Biochemist: The target is tRNA threonylcarbamoyladenosine biosynthesis protein TsaE from Oceanibacterium hippocampi.

Target sequence: MIRELADQEETEAVARALAAHLRNGDVLALEGTLGIGKTVLARAIIRVCMGAPVEVPSPTFTLLQSYEAKDVTIHHFDLYRIEAPEEAYELGIEDAFEDDVSLVEWPERIAGLLPAGTLVLRLEPGRGGDGSRRLAISSGDPDWVARLAGLDT

Starting minibinder: MSELQQLFEIVERAAERDDAALAAAALARIEELAENSEDPSLKISVDRRRSPRLAARSGRDYTLFRVREEIRDPSGRITRISLSLLFR

Backbone model:
């Protein structure tokens, strides 16, 4: 599935659609180069799931930000600075993947830890000029295909 | 820029340099400011631990900080945020 995103409003629309289909145990792998907008997409998804604007003032080198509200917990991993997969275990990544929703930036740093049902979100520069993005959504799990069938309209 | 914002920038610089002592000092001040503010909309606590398991594997002393924030918006909704920082 491919979506062209002309601006931040379209990114937020995709974030709303994705958030509506998330369940405990879901892992979303965010791929793309530095500065392509992975964090913007992740924050948009988090805001929808939390039901309110969430200000996320954090140090650039934070490895894990966790957001907990009434019935949802979302873990935002930014693994750019991780040096070994064992560091992810100290962050509690096993419980996060099992129990809650996880958004993982730089997922290649822990490729062997990703569940087989991981949804891959890849951002690339778009066709529509400066600031546009192309979002490629893929998974090897047919459950995701069924859940996201309506997004391609 | 508020003193709280300035302190989080110090934590960011400390993280960049793997300077756990500087981060600990800044985080302790952040926790103190939040406690003394008596602002019911924001609570901050900081947890610090070592990781003997990572140290044994890598030969490095690891320090993990977990900064827990509790934010109450004007509608009374509570959002809890946890930030995890690893220093080598």
């Amino acid at each position: 599935m491919i979506r062209e995103l002309a601006d931040q409003e379209e990114t937020e629309a995709v974030a709303r659609a994705l958030a509506a289909h998330l369940r405990n145990g879901d892992v979303l792998a965010l791929e793309g180069t530095l500065g392509i907008g992975k964090t913007v997409l992740a924050r948009a998804i988090i805001r929808v799931c939390m039901g309110a604007p969430v200000e996320v003032p954090s140090p650039t080198f934070t490895l894990l930000q966790s957001y907990e509200a009434k019935d949802v917990t979302i873990h935002h991993f930014d693994l750019y600075r991780i040096e070994a997969p064992e560091e992810a275990y100290e962050l509690g990544i096993e419980d996060a993947f099992e129990d809650d929703v996880s958004l993982v930036e730089w997922p290649e740093r822990i490729a062997g830890l990703l569940p087989a049902g991981t949804l891959v979100l890849r951002l690339e520069p778009g066709r529509g000029g400066d600031g546009s993005r192309r979002l490629a959504i893929s998974s090897g799990d047919p459950d995701w295909v069924a859940r996201l069938a309506g997004l391609d309209t | 820029m508020s003193e709280l914002q300035q302190l989080f920038e110090i934590v960011e610089r400390a993280a960049e340099r793997d300077d756990a002592a500087l981060a600990a000092a800044a985080l302790a001040r952040i926790e103190e400011l939040a406690e003394n503010s008596e602002d019911p909309s924001l609570k901050i606590s900081v947890d610090r631990r070592r990781s003997p398991r990572l140290a044994a594997r890598s030969g490095r002393d690891y320090t993990l900080f977990r900064v827990r924030e509790e934010i109450r918006d004007p509608s009374g909704r509570i959002t809890r945020i946890s930030l995890s920082l690893l220093f080598r």

Structural biologist: All the structures and binding changes here are computed predictions, not measurements.

Biochemist: What happens with A15T, E16L and S84R in the binder?

Structural biologist: In helix 1, E16 rests against target F61, which A15 only grazes. S84, in strand 3, makes backbone hydrogen bonds to target L63 and L64. Predicted affinity falls sharply. The binder shifts, neither new helix residue holds a contact, and R84 lies against target F61 and T62 without the backbone pairing. Arginine may be too bulky there, though its effect isn't isolated. The starting design remains our template.

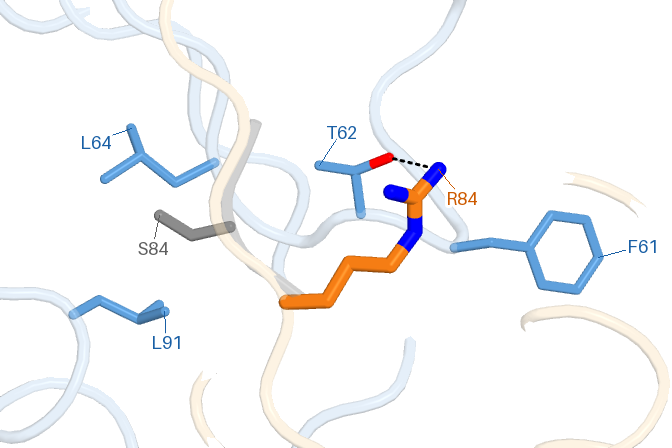
S84R beside target F61, T62, L64 and L91, with the old side chain gray, the new one orange and target residues blue. The close-ups each come from a single predicted structure, whose polar contacts are dashed; the text follows the consensus of the predictions, so the two can differ.

Biochemist: How about S58D with L83D?

Structural biologist: The binder's loop residue S58 has no lasting contact, while L83 in strand 3 touches target S58 and Q65. The modelled interface deteriorates. D58 stays unengaged, but D83 now pairs with the backbone of target L63 and L64, as S84 does in the template. That suggests the strand slips into a less favorable register.

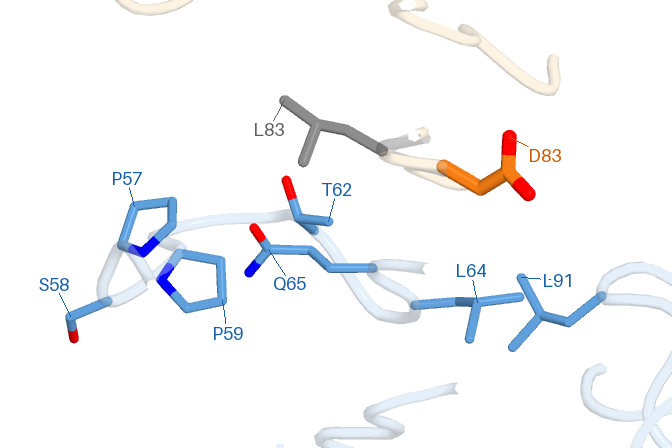
L83D with target S58, T62, L64 and Q65.

Biochemist: And R53H with I78V?

Structural biologist: R53, in a loop, just brushes target E90, and I78 in strand 3 has no steady partner. Predicted affinity is essentially unchanged, so the template stays. The replacements are similarly uninvolved, which probably explains the tolerance.

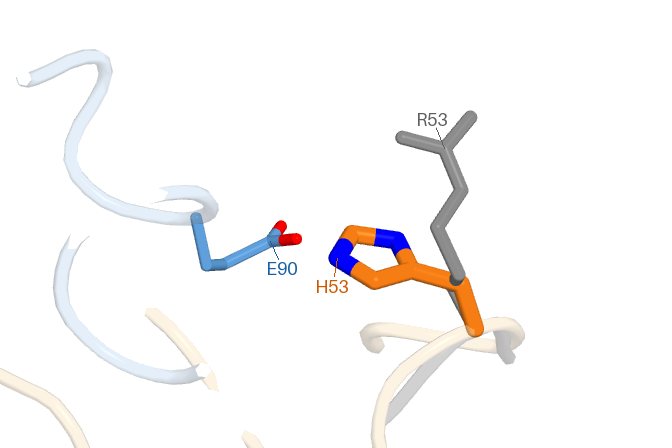
R53H near target E90.

Biochemist: What do Y62R and S84T do?

Structural biologist: Loop residue Y62 lies against target E87 and hydrogen-bonds to it, while S84 pairs with the target strand. Here predicted affinity falls. R62 forms a salt bridge with E87, and T84 keeps the pairing and reaches target L91. However, the tyrosine's packing is gone, and binder R49 loses its bonds to target E90. Those losses may outweigh the new charge pair.

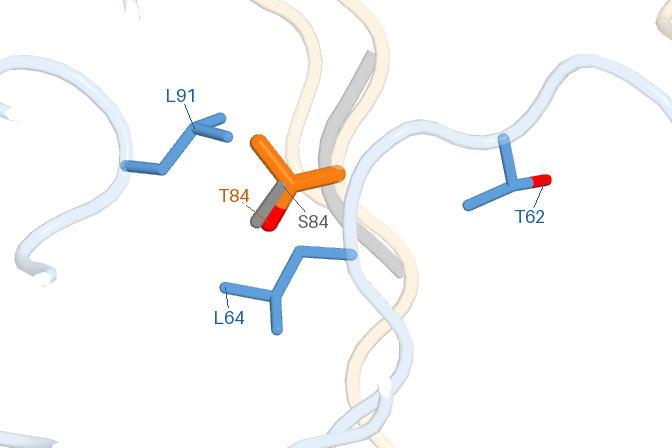
S84T among target T62, L64 and L91.

Biochemist: What about the variant with F8I and L64Y?

Structural biologist: F8 in helix 1 grazes target P59, and the binder's L64, in strand 2, grazes target E90 and L91. The modelled interface deteriorates badly. I8 holds no contact, Y64 gains none, and binder E12 lets go of target T60. Perhaps the helix sits less well, but these small changes don't fully explain the drop.

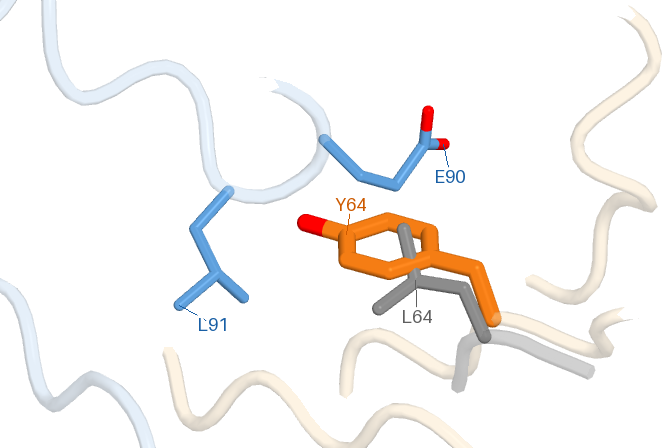
Binder L64Y near target E90 and L91.

Biochemist: And F8R together with I78M?

Structural biologist: Again, F8 only skims target P59, and I78 has no partner. Predicted affinity holds about level, and neither mutation is kept. R8 leans on target P57, possibly offsetting the loss of binder E12's hydrogen bond to target T60. Losing that bond is apparently not always costly.

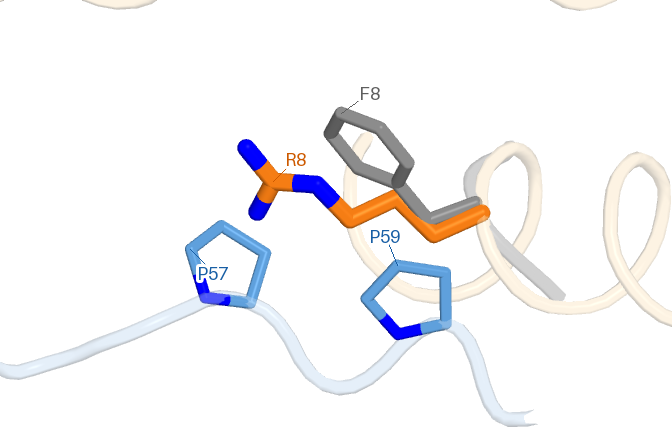
F8R beside target P57 and P59.

Biochemist: What comes of T79F with L83D?

Structural biologist: Both sit in strand 3, where T79 touches target M50 and L83 touches target S58 and Q65. The modelled interface improves, and this variant becomes the template. F79 spreads over target M50, A52 and A69, a nonpolar patch suited to an aromatic ring. D83 meets target T62 and hydrogen-bonds to Q65, this time without the strand slipping. Either mutation could carry the gain, and L83D's effect may depend on its company.

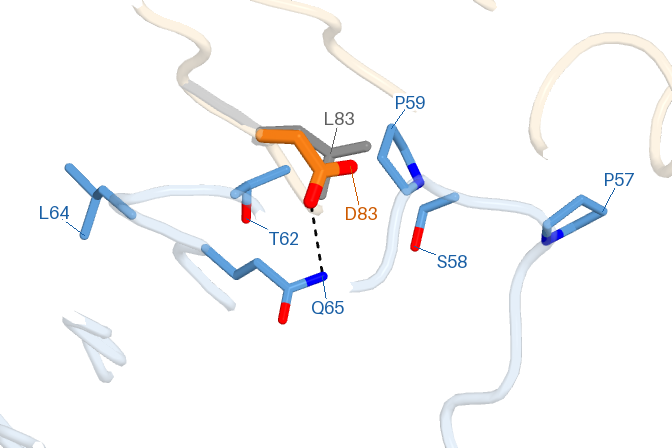
L83D amid target S58, P59, T62 and Q65.

Biochemist: On that template, what about E12D and S51A?

Structural biologist: E12 in helix 1 lies against target P59 and F61 and hydrogen-bonds to T60. Loop residue S51 hydrogen-bonds to target E90. There is a large fall in predicted affinity. The binder moves, D12 forms a salt bridge with target R81, and binder Y62 leaves target E87. A51 still touches E90 but has no hydroxyl to offer, which may remove an anchor for the pose.

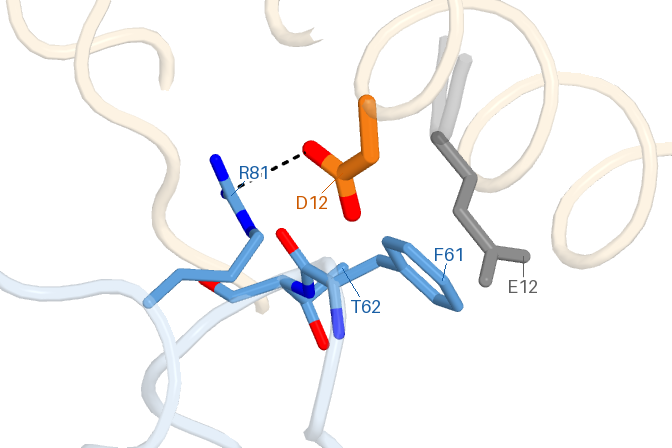
E12D with target F61, T62 and R81, the old binder superimposed on the new pose.

Biochemist: Suppose E12D comes with F79H and S84T?

Structural biologist: E12 contacts the target's P59 to F61 loop, F79 covers the M50 patch, and S84 pairs with target L63 and L64. The modelled interface deteriorates severely. In a shifted pose, D12 keeps only F61, H79 pairs with the backbone of target E68, and T84 trades its pairing for target F61 and T62. The more polar histidine may hold the patch poorly, letting the strand slide.

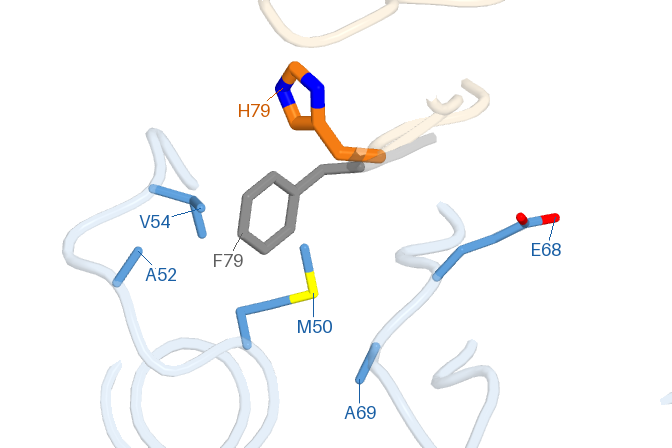
F79H with target M50, A52, V54, E68 and A69.

Biochemist: How do F79M, I81E and R88Y fare?

Structural biologist: Near F79 on its patch, I81 in strand 3 nestles against target V54, V56 and Y67. The terminal R88 forms salt bridges with target E83 and E87. Predicted affinity falls steeply. The strand shifts, pairing M79 with target E68 and E81 with target S66, while Y88 finds no stable partner. E81 also sits near the like charge of E68. Charging a hydrophobic contact and removing the salt bridges probably both hurt.

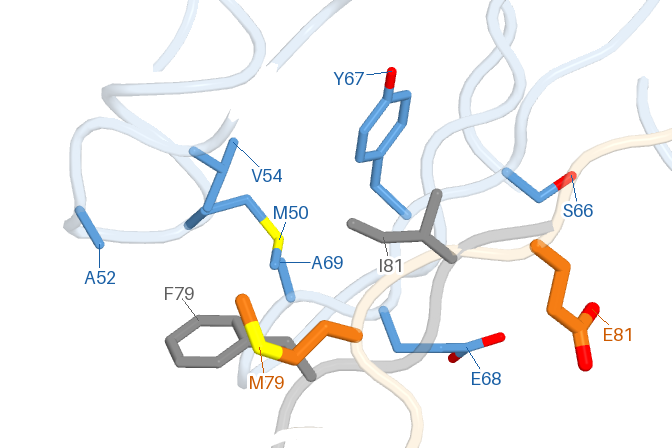
F79M and I81E with target M50, V54, S66, Y67 and E68.

Biochemist: What about E12D with E38P?

Structural biologist: E12 sits on target P59 and F61 and bonds to T60, whereas loop residue E38 has no steady contact. Predicted affinity rises, and both mutations join the template. D12 hydrogen-bonds to the T60 side chain and to the backbone of T60 and F61. The shorter acid seems to fit this loop when the pose holds, so the earlier E12D variants may have suffered from their other mutations. Proline could also help by stiffening the binder's loop.

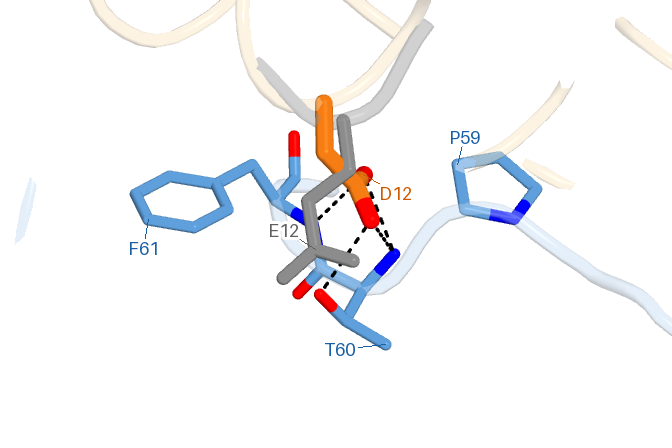
E12D against target P59, T60 and F61.

Biochemist: And methionines in helix 1, F8M and A15M?

Structural biologist: In this template, F8 lies along target P57, S58 and P59, and A15 touches target F61. The modelled interface deteriorates greatly. The pose changes, neither methionine keeps a contact, and binder D12 loses its bond to the T60 backbone. Losing the ring or crowding F61 could each unseat the helix.

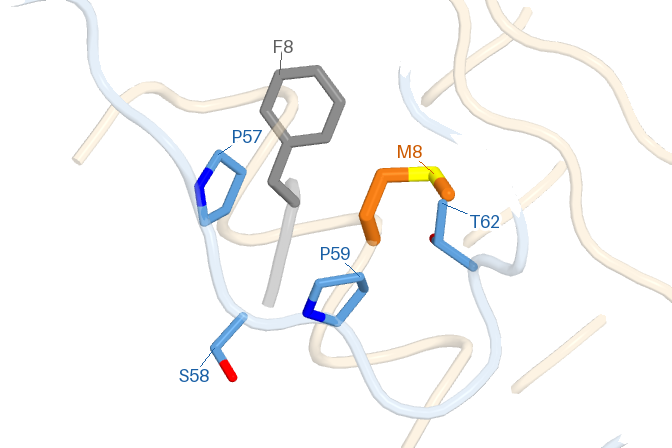
F8M with target P57, S58, P59 and T62.

Biochemist: What happens with D61P, V67I and E69Y?

Structural biologist: The binder's D61, in a loop, and V67, in strand 2, lack steady contacts. E69, also in strand 2, skims target V56, P57 and S58. The modelled interface improves, making this the template. I67 reaches target P59, while Y69 rests on V56 and P57 and hydrogen-bonds to the P57 backbone. Better coverage of this largely nonpolar stretch is a plausible reason, though P61, still without contacts, might contribute indirectly.

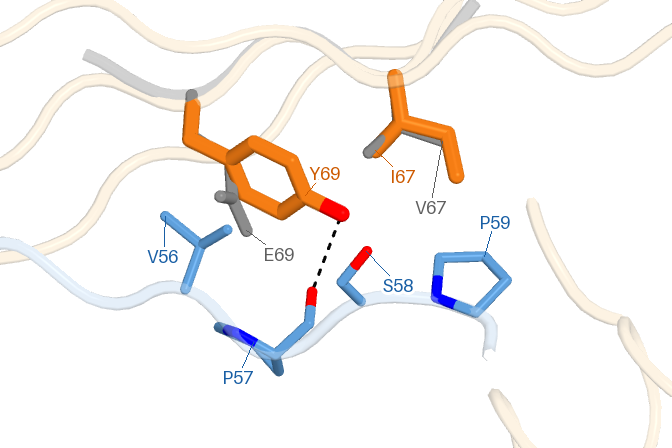
E69Y and V67I beside target V56, P57, S58 and P59.

Biochemist: How about D47E and R48P?

Structural biologist: Both are in strand 1, and neither engages the target. Predicted affinity falls. The replacements make no steady contacts either, yet binder R57 loses its salt bridge to target E83, and packing around target E90 rearranges. Proline lacks a backbone hydrogen-bond donor, so it may distort the strand and the following loop.

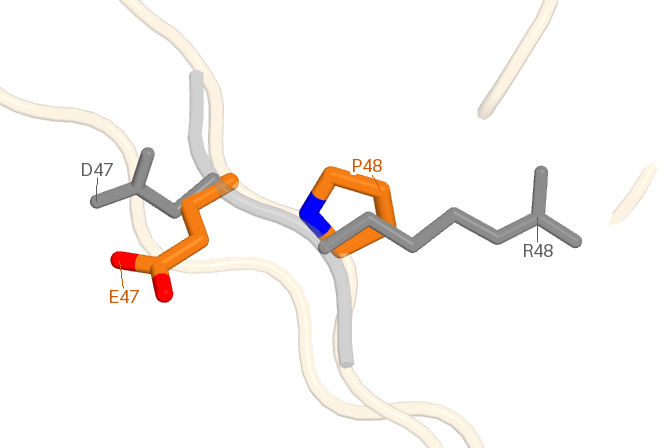
D47E and R48P, with no target residue close enough to draw.

Biochemist: And V11I, R53I and F79L?

Structural biologist: V11 in helix 1 touches target P59, R53 now forms a salt bridge with target E90, and F79 covers target M50, A52 and V54. Predicted affinity falls a long way. The binder can't be placed reliably, so there are no new contacts to interpret. The lost charge and ring are suspects, as is extra bulk at position 11.

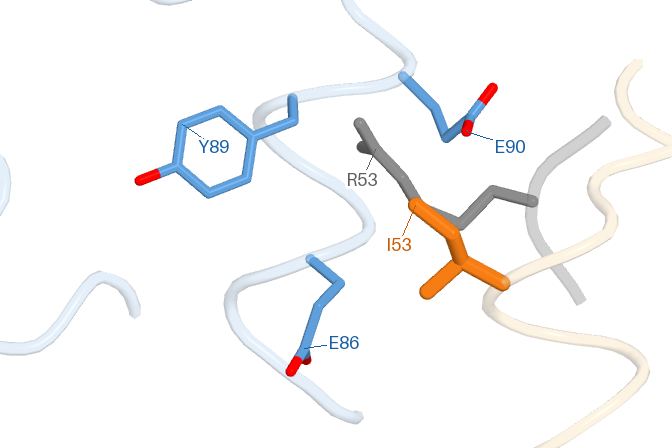
R53I with target E86, Y89 and E90.

Biochemist: What about F8L with I67E?

Structural biologist: F8 lies along target P57 to P59, and I67 also touches P59. The modelled interface deteriorates drastically, again with no dependable pose. A carboxylate beside proline's nonpolar ring may be unfavorable, and leucine may not replace the aromatic surface, but both are guesses.

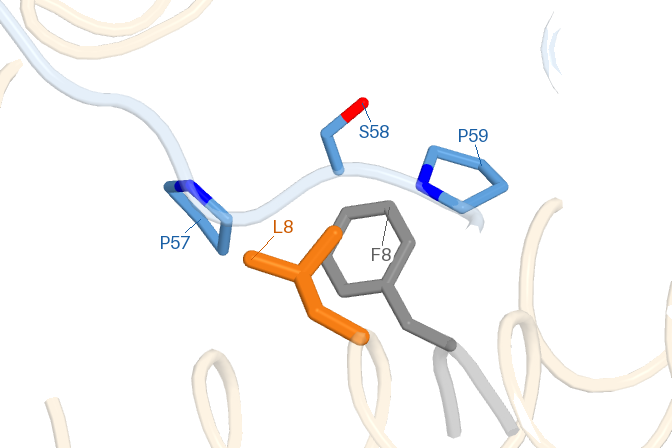
F8L with target P57, S58 and P59, the variant superimposed on the template's pose.

Biochemist: Which design comes out best overall?

Structural biologist: The template carrying E12D, E38P, D61P, V67I, E69Y, T79F and L83D. Its interface is confidently modelled, and its predicted affinity is far above the starting design's.

Final sequence: MSELQQLFEIVDRAAERDDAALAAAALARIEELAENSPDPSLKISVDRRRSPRLAARSGRPYTLFRIRYEIRDPSGRIFRISDSLLFR

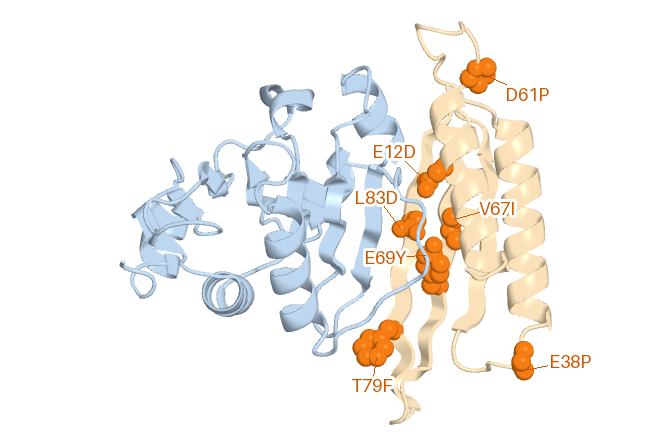
The final complex, with the target pale blue, the binder pale orange and the mutated side chains as orange spheres.

Biochemist: So what does this target want from a binder?

Structural biologist: The predictions favor a strand held in register, with binder R80, S82 and S84 pairing along the backbone of target L63 to E68. Its preferred side chains are phenylalanine at 79 and a hydrophobe at 81 for the nonpolar patch, a hydrogen-bond acceptor at 83 for target Q65, and a small serine at 84.

Over the target's V56 to F61 loop, they favor aromatics at binder positions 8 and 69, aliphatic residues at 11 and 67, aspartate at 12 and alanine at 15. The target's acidic E83, E87 and E90 suit arginines at 53, 57 and 88, a hydroxyl at 51 and tyrosine at 62.

The predictions argue against acids at 67 or 81, bulk at 15 or 84, proline within strand 1, and stripping away the partners of the acidic patch. Since the mutations all come in combinations, each single-position preference remains an inference.